# An antibody Fv against a DUF982 domain-containing protein

The target was a DUF982 domain-containing protein from the Rhizobium/Agrobacterium group.

Target sequence: MLSVRWDKPVLVGDNLIFGPLEAHKFMMSGWPNIKDREFAVAESTILAALDGRKTPDEAREKFEAALKSAQLN

Starting Fv: VH: EVQLVQSGAEVKKPGSSVKVSCKASGGYFLSSPISWVRQAPGQGLEWMGAILPILDMTNYAQKFQGRVTITADESTSTAYMELSSLRSEDTAVYYCARADFPDHTLAYWGQGTLVTVSS VL: NFMLTQPHSVSESPGKTVTISCTRSSGNIENDFVQWYQQRPGSAPTTVIYEDDKRASGVPDRFSGSIDSSSNSASLTISGLKTEDEADYYCQSFDFSSYAVVFGGGTKLTVL

Predicted complex (target, then binder):
């Protein structure tokens, strides 16, 4: 469950992020100080994917949207 | 239906500790933060801290750092809040509340636990 | 770390409209969702508004929420005021930097 991966890794800077757990860790420690609404939606969907309520790919899409909104892509 | 049931009222002496339980039923215990919020008589809501059980991640309000410990037991779907070094100012109703996403609304509240600190 | 400031009390007559403000001390009000809770004496709070302007299930449409970026504030507006609306109201937001819930100080609504 915690090690579940999405189909396509997400590139952030020089790092590849392979799933919801890694994405959550990055969001908590590697994100800019200001967090927006896309960040909040990504957090929600990532936790749902870890809990099996959403697919990993649904979480990847929201994570990518949050990265774009924060200009981290 | 999500339901949060708290342990009963307590009377404590200054300097002691109290541990309040919050049993969750319905919904997704592991992936939803459980917050603890207190309210002194005639006062507003005061957030104490929260736990996100799936990651065992806790965050505490600065005012309570060092005095509060929040834990969760997955096997019983129960969160706990322990407040130490009690003083009369800690007399309050203590609520647990479960957050909803994405906005961290405290959508579900326990019935409250009155803790009275008196000599 | 930001604070949310509400007026201590507001009052208005039945049938009228009241607005309760919630002003954010630092950072932009637009950055984080704002919720509103109603609390009657002896009871736990209940959600009225979530995600700035969405009504919780069962909440009448005379309750509405809004955001004003120019004053860095959120507002709860109650139209067609009824005596049953007399309660304490709290705004709430979430500070992702500290992963903390932030409450306003609360507003006592009196319906005269």
């Amino acid at each position: 469950m915690l090690s579940v991966r999405w189909d396509k890794p997400v590139l952030v800077g020089d790092n590849l992020i392979f799933g919801p757990l890694e994405a959550h860790k990055f969001m908590m420690s590697g994100w800019p100080n200001i967090k927006d609404r896309e960040f909040a939606v990504a957090e929600s969907t990532i936790l749902a994917a870890l809990d099996g309520r959403k697919t990993p790919d649904e979480a990847r899409e929201k994570f990518e949207a949050a990265l774009k909104s924060a200009q981290l892509n | 239906e999500v339901q949060l049931v708290q342990s009963g009222a307590e009377v404590k002496k200054p300097g002691s500790s109290v541990k309040v339980s919050c049993k969750a039923s319905g919904g997704y215990f592991l992936s939803s933060p459980i917050s603890w919020v207190r309210q002194a008589p005639g006062q507003g809501l005061e957030w104490m801290g929260a736990i996100l059980p799936i990651l065992d991640m806790t965050n505490y309000a600065q005012k309570f750092q060092g005095r509060v410990t929040i834990t969760a037991d997955e096997s019983t779907s129960t969160a706990y809040m322990e407040l130490s070094s009690l003083r009369s100012e800690d007399t309050a109703v203590y609520y647990c509340a479960r957050a909803d996403f994405p906005d961290h609304t405290l959508a579900y509240w326990g019935q409250g636990t009155l803790v009275t600190v008196s000599s | 770390n930001f604070m949310l400031t509400q007026p201590h009390s507001v009052s208005e007559s039945p049938g009228k409209t009241v607005t309760i403000s919630c002003t954010r001390s630092s950072g932009n009000i637009e950055n984080d969702f704002v919720q509103w809770y109603q609390q009657r004496p002896g009871s736990a709070p209940t959600t009225v508004i979530y995600e700035d302007d969405k009504r919780a299930s069962g909440v009448p449409d005379r309750f509405s929420g809004s955001i004003d970026s120019s004053s860095n504030s959120a507002s709860l507006t109650i139209s067609g005021l009824k005596t049953e609306d007399e309660a304490d109201y709290y705004c709430q937001s979430f500070d992702f930097s500290s992963y903390a819930v932030v409450f306003g100080g609360g507003t006592k609504l009196t319906v005269l």

All structures, and every judgement of whether an edit strengthened, weakened or preserved binding, were computed rather than measured.

## CDR-H2 and CDR-L3

The first step, H:Ile54Leu + L:Ser97Gly, was predicted to be neutral (H: and L: mark the antibody's heavy and light chains, each numbered sequentially). In CDR-H2, leucine lay against target Leu2 and Leu50 just as its isomer had. In CDR-L3, serine had made no steady contact, and glycine only grazed target Lys35. The parent sequence, the best design so far, stayed unchanged.

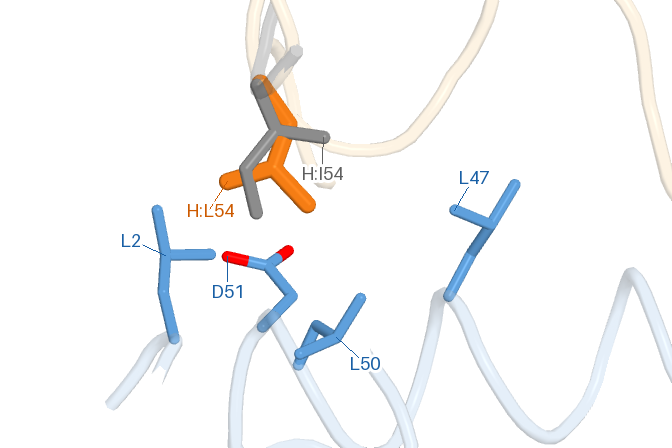
H:Ile54Leu, with the old side chain gray, the new one orange, and target Leu2, Leu47, Leu50 and Asp51 blue. Throughout, dashed lines are the polar contacts of just the one model drawn; some don't hold up in repeat predictions, and the text doesn't count them.

With L:Phe96Ile + L:Ser97Ile, predicted affinity fell. L:Phe96 had spanned target Lys35, Phe39 and Ala40, whereas the smaller isoleucine missed Ala40. L:Ile97 reached target Lys35, but packing was lost between H:Pro102 and target Val41 and between L:Tyr99 and target Glu43. The broad ring may have helped seat neighbouring residues, although either edit could have been responsible.

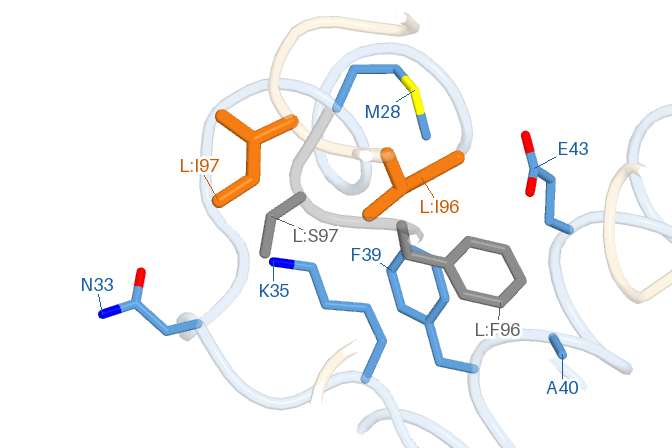
L:Phe96Ile + L:Ser97Ile near target Lys35, Phe39, Ala40 and Glu43.

H:Leu55Thr was predicted to bind worse. Leucine had rested on target His24, while threonine merely brushed target Leu21. A new contact between H:Met57 and target Met28 did not compensate. Threonine was probably too short or too polar to cover the histidine ring.

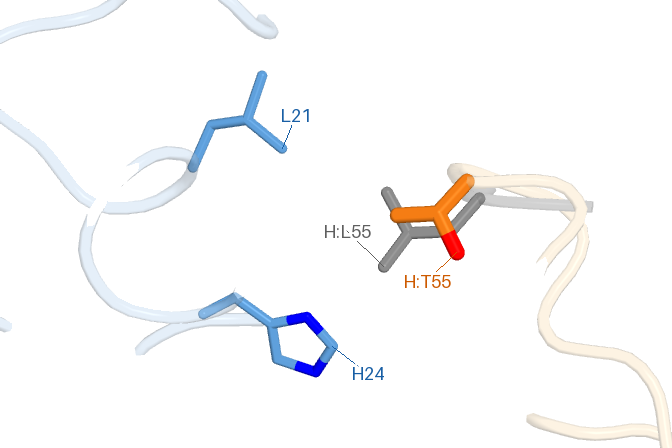
H:Leu55Thr beside target Leu21 and His24.

L:Phe96Lys + L:Tyr99Ser was predicted to be strongly deleterious. It removed both the ring over target Phe39 and a tyrosine that had touched target Met28 and hydrogen-bonded to target Glu43. The variant could not be placed reliably, so its contacts were unknown. Lost aromatic surface and a new positive charge near target Lys35 were both plausible causes.

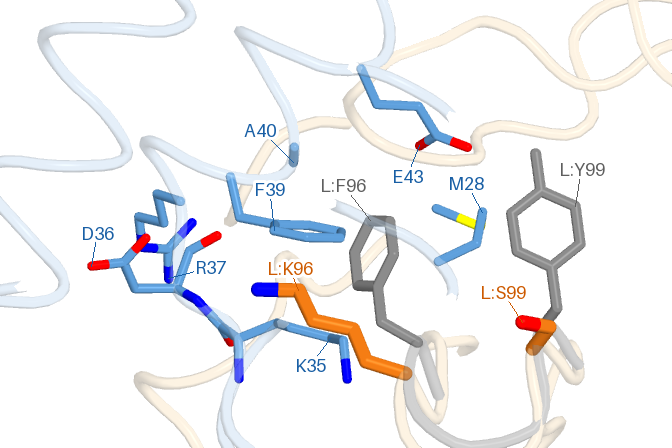
L:Phe96Lys + L:Tyr99Ser laid onto the parent sequence's pose, with target Met28, Lys35, Phe39 and Glu43.

## The heavy-chain loops

Predicted affinity was lower with H:Ser31Val. This CDR-H1 serine had sat against target Leu47 and Asp51 and formed hydrogen bonds to target Asp51 and Arg53. No dependable pose emerged for the variant, but valine is bulkier and has no hydroxyl, which likely made it a poor partner for those charged residues.

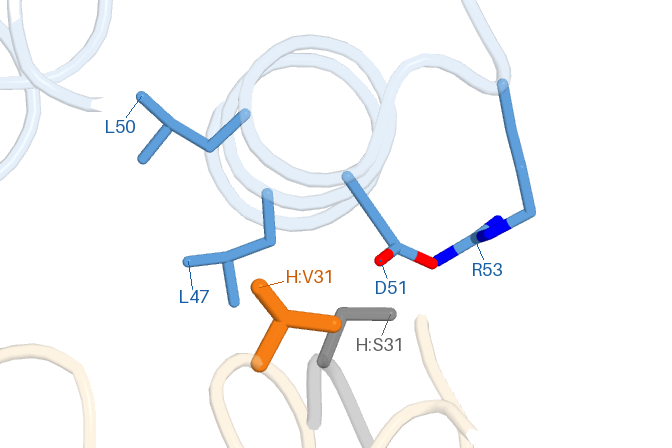
H:Ser31Val with target Leu47, Asp51 and Arg53.

H:Tyr28Phe + H:Ile54Leu left predicted affinity about the same and was not kept. In CDR-H1, tyrosine had contacted target Asp51 and Arg53, and phenylalanine retained only Arg53. H:Leu54 again preserved the contacts with target Leu2 and Leu50. The tyrosine hydroxyl therefore seemed dispensable.

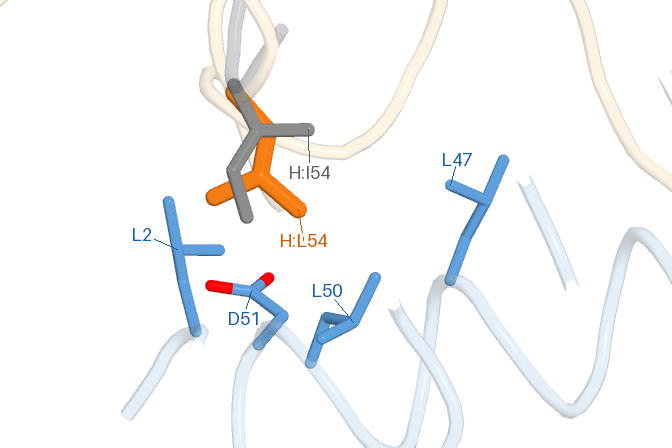
H:Ile54Leu among target Leu2, Leu47, Leu50 and Asp51.

After H:Pro102Tyr, predicted affinity fell sharply. The CDR-H3 proline had fitted against Ala40 and Val41 on a target helix, and the tyrosine variant's position was uncertain. Proline is compact and restricts the backbone, so a large ring may have crowded the helix, changed the loop's shape, or both.

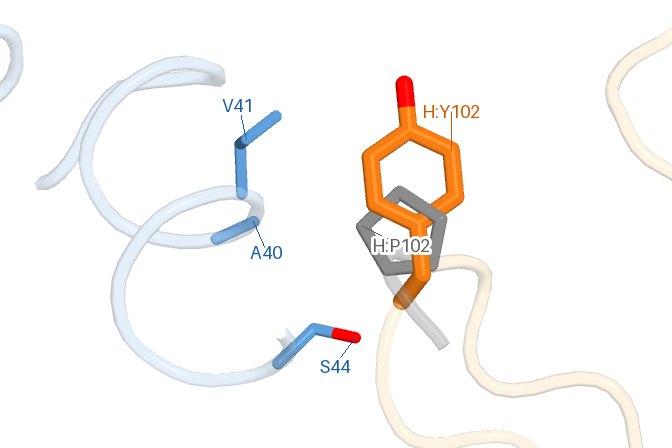
H:Pro102Tyr facing target Ala40, Val41 and Ser44.

## The light-chain loops and CDR-H2

L:Ser97Asn was predicted to be beneficial and entered the parent sequence. Where serine had lacked a steady partner, asparagine lay against target Asn33 and hydrogen-bonded both to its backbone and to target Lys35. An amide reaches farther than a serine hydroxyl and carries a separate donor and acceptor, which apparently suited this target loop. Neither glycine nor isoleucine, tried earlier, could offer such side-chain bonds.

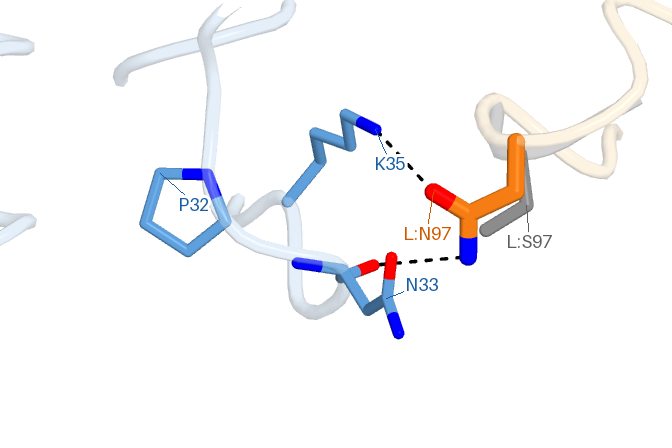
L:Ser97Asn beside target Pro32, Asn33 and Lys35.

With H:Leu52Glu + L:Asp32Leu, predicted affinity rose greatly, and both edits were carried forward. H:Glu52 leaned on target Leu47 as leucine had. In CDR-L1, aspartate had only skimmed target Lys35 and Arg37, whereas L:Leu32 hydrogen-bonded through its backbone to that arginine, and L:Asn31 gained contact with target Asp36. H:Ile54 left target Leu2 and Leu50 and joined H:Leu55 on target Leu47, while H:Ser31 lost its packing against target Asp51.

An aspartate near two basic residues might have looked well placed, yet it had hardly engaged them. Leucine may have let the loop settle more favorably, though this step alone could not separate the edits.

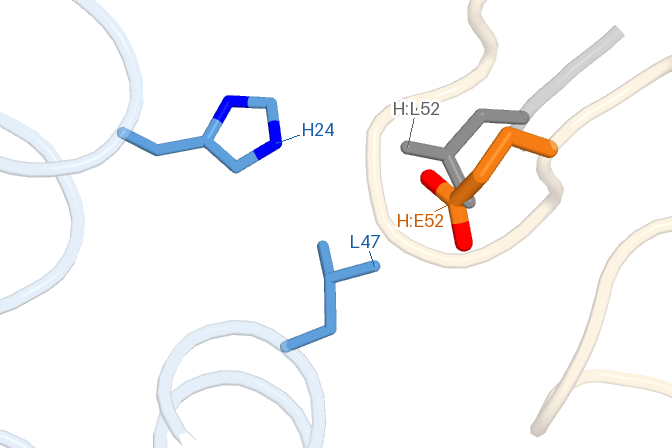
H:Leu52Glu with target His24 and Leu47.

L:Asn31Trp + L:Phe96Ser was predicted to bind far worse than the new parent sequence. Tryptophan met target Ile34 in place of Asp36. Serine touched and hydrogen-bonded to target Lys35 but gave up the ring's contacts with target Phe39, Ala40 and Glu43. Heavy-chain contacts also shifted, with H:Glu52 and H:Ile54 both leaving target Leu47. Every replacement of L:Phe96 had accompanied a predicted loss, suggesting that the ring mattered, although it was never changed alone.

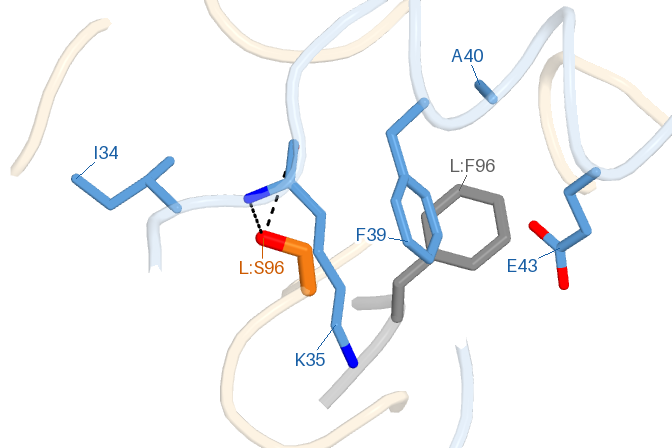
L:Phe96Ser near target Lys35, Phe39, Ala40 and Glu43.

## The heavy chain around target Leu47

The reversal H:Glu52Leu was predicted to be neutral, so the parent sequence kept glutamate. Both side chains contacted target Leu47, glutamate presumably through its methylene groups. Nearby, H:Ile54 returned to target Leu50, and H:Ser31 again packed against target Asp51. Because the earlier predicted gain survived without glutamate, it could be attributed mainly to L:Asp32Leu.

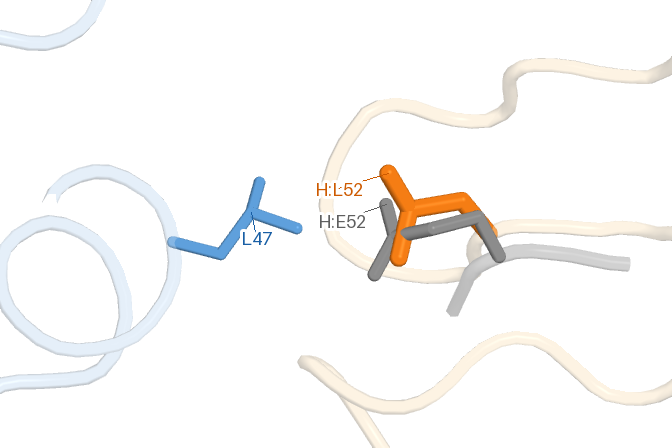
H:Glu52Leu next to target Leu47.

H:Glu52Leu + H:Phe101Leu was predicted to bind better and became the parent sequence. H:Leu52 kept the contact with target Leu47, and its neighbours rearranged much as in the previous step. In CDR-H3, phenylalanine had touched target Ser44 and Leu47, while leucine touched only Ser44. Since the reversal alone had been neutral, H:Phe101Leu was the likely source of the gain. Its contacts did not explain why, though a smaller side chain may have fitted the helix more easily.

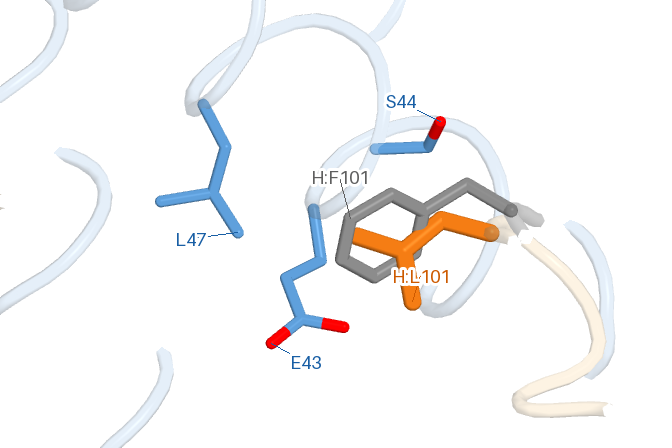
H:Phe101Leu facing target Glu43, Ser44 and Leu47.

## CDR-L1 and CDR-H2

L:Asn31Ser + L:Leu32Tyr was predicted to be deleterious. Asparagine had rested on target Asp36, but serine made only glancing contact with that loop. Tyrosine reached target Ala40, which L:Phe33 no longer touched, and the backbone hydrogen bonds that L:Glu30 and L:Leu32 had made to target Arg37 both disappeared. Either edit may have moved the CDR-L1 backbone out of position.

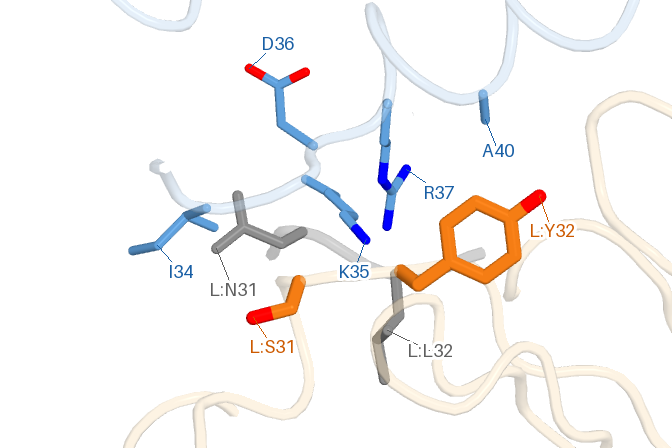
L:Asn31Ser + L:Leu32Tyr with target Lys35, Asp36, Arg37 and Ala40.

Predicted affinity held steady with H:Thr58Ala, which was not adopted. Neither residue made lasting contact with the target, consistent with a CDR position lying outside the interface.

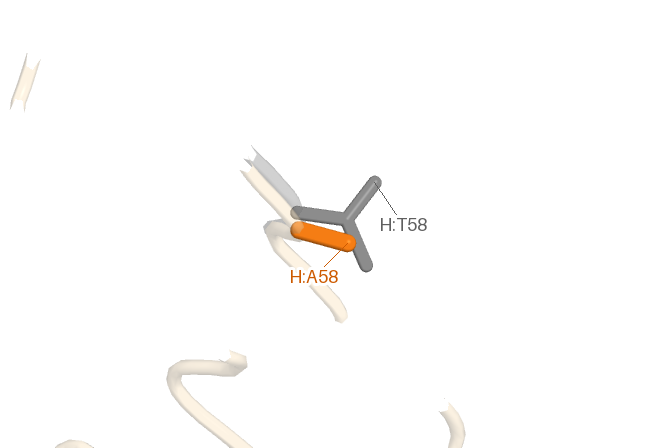
H:Thr58Ala, with no target residue near enough to be drawn.

On its own, H:Ile54Leu was predicted to be neutral, and isoleucine stayed. Leucine retained the contacts with target Leu2 and Leu50 and dropped one with target Asp51. As in the paired edits, this hydrophobic patch seemed indifferent to where the side chain branched.

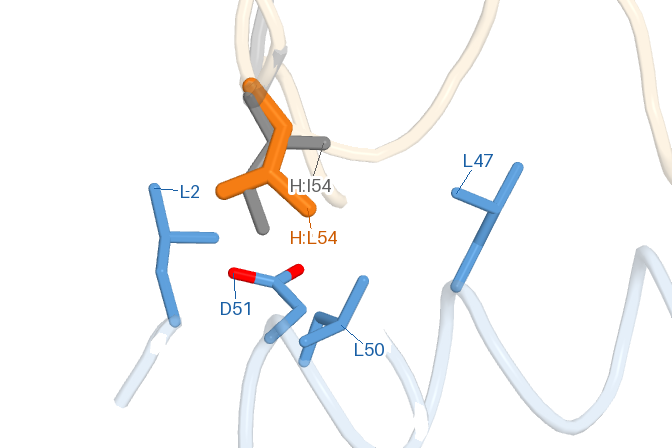
H:Ile54Leu beside target Leu2, Leu47, Leu50 and Asp51.

## The whole interface

The best design carried H:Phe101Leu + L:Asp32Leu + L:Ser97Asn. Its predicted affinity was far higher than that of the starting Fv, and its interface was modelled with confidence.

Final Fv: VH: EVQLVQSGAEVKKPGSSVKVSCKASGGYFLSSPISWVRQAPGQGLEWMGAILPILDMTNYAQKFQGRVTITADESTSTAYMELSSLRSEDTAVYYCARADLPDHTLAYWGQGTLVTVSS VL: NFMLTQPHSVSESPGKTVTISCTRSSGNIENLFVQWYQQRPGSAPTTVIYEDDKRASGVPDRFSGSIDSSSNSASLTISGLKTEDEADYYCQSFDFNSYAVVFGGGTKLTVL

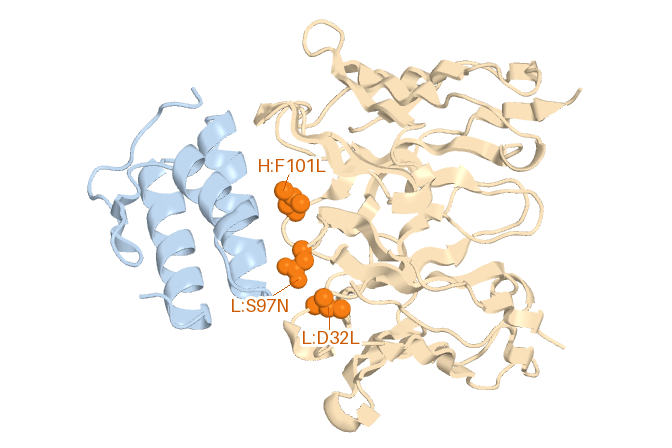
The final complex, with the target pale blue, the antibody pale orange, and side chains that differ from the start as orange spheres.

On the light chain, the predictions favored hydrogen bonds to the target stretch from Asn33 to Arg37. These came from the amide of L:Asn97 and the backbones of L:Glu30 and L:Leu32, alongside a salt bridge from L:Asp52 to target Arg37. They also favored keeping the aromatic L:Phe96 and L:Tyr99 over target Phe39, Met28 and Glu43, although that evidence came from paired edits.

On the heavy chain, they favored compact H:Pro102 and aliphatic H:Leu101 against the target helix, small polar H:Ser31 beside target Asp51 and Arg53, and hydrophobic H:Leu55 on target His24. H:Tyr28, H:Leu52, H:Ile54 and H:Thr58 tolerated the alternatives tried. The predictions argued against replacing H:Pro102 with a large ring, removing the hydroxyl of H:Ser31, shortening H:Leu55, stripping those aromatics from CDR-L3, or disturbing the CDR-L1 backbone beside target Arg37.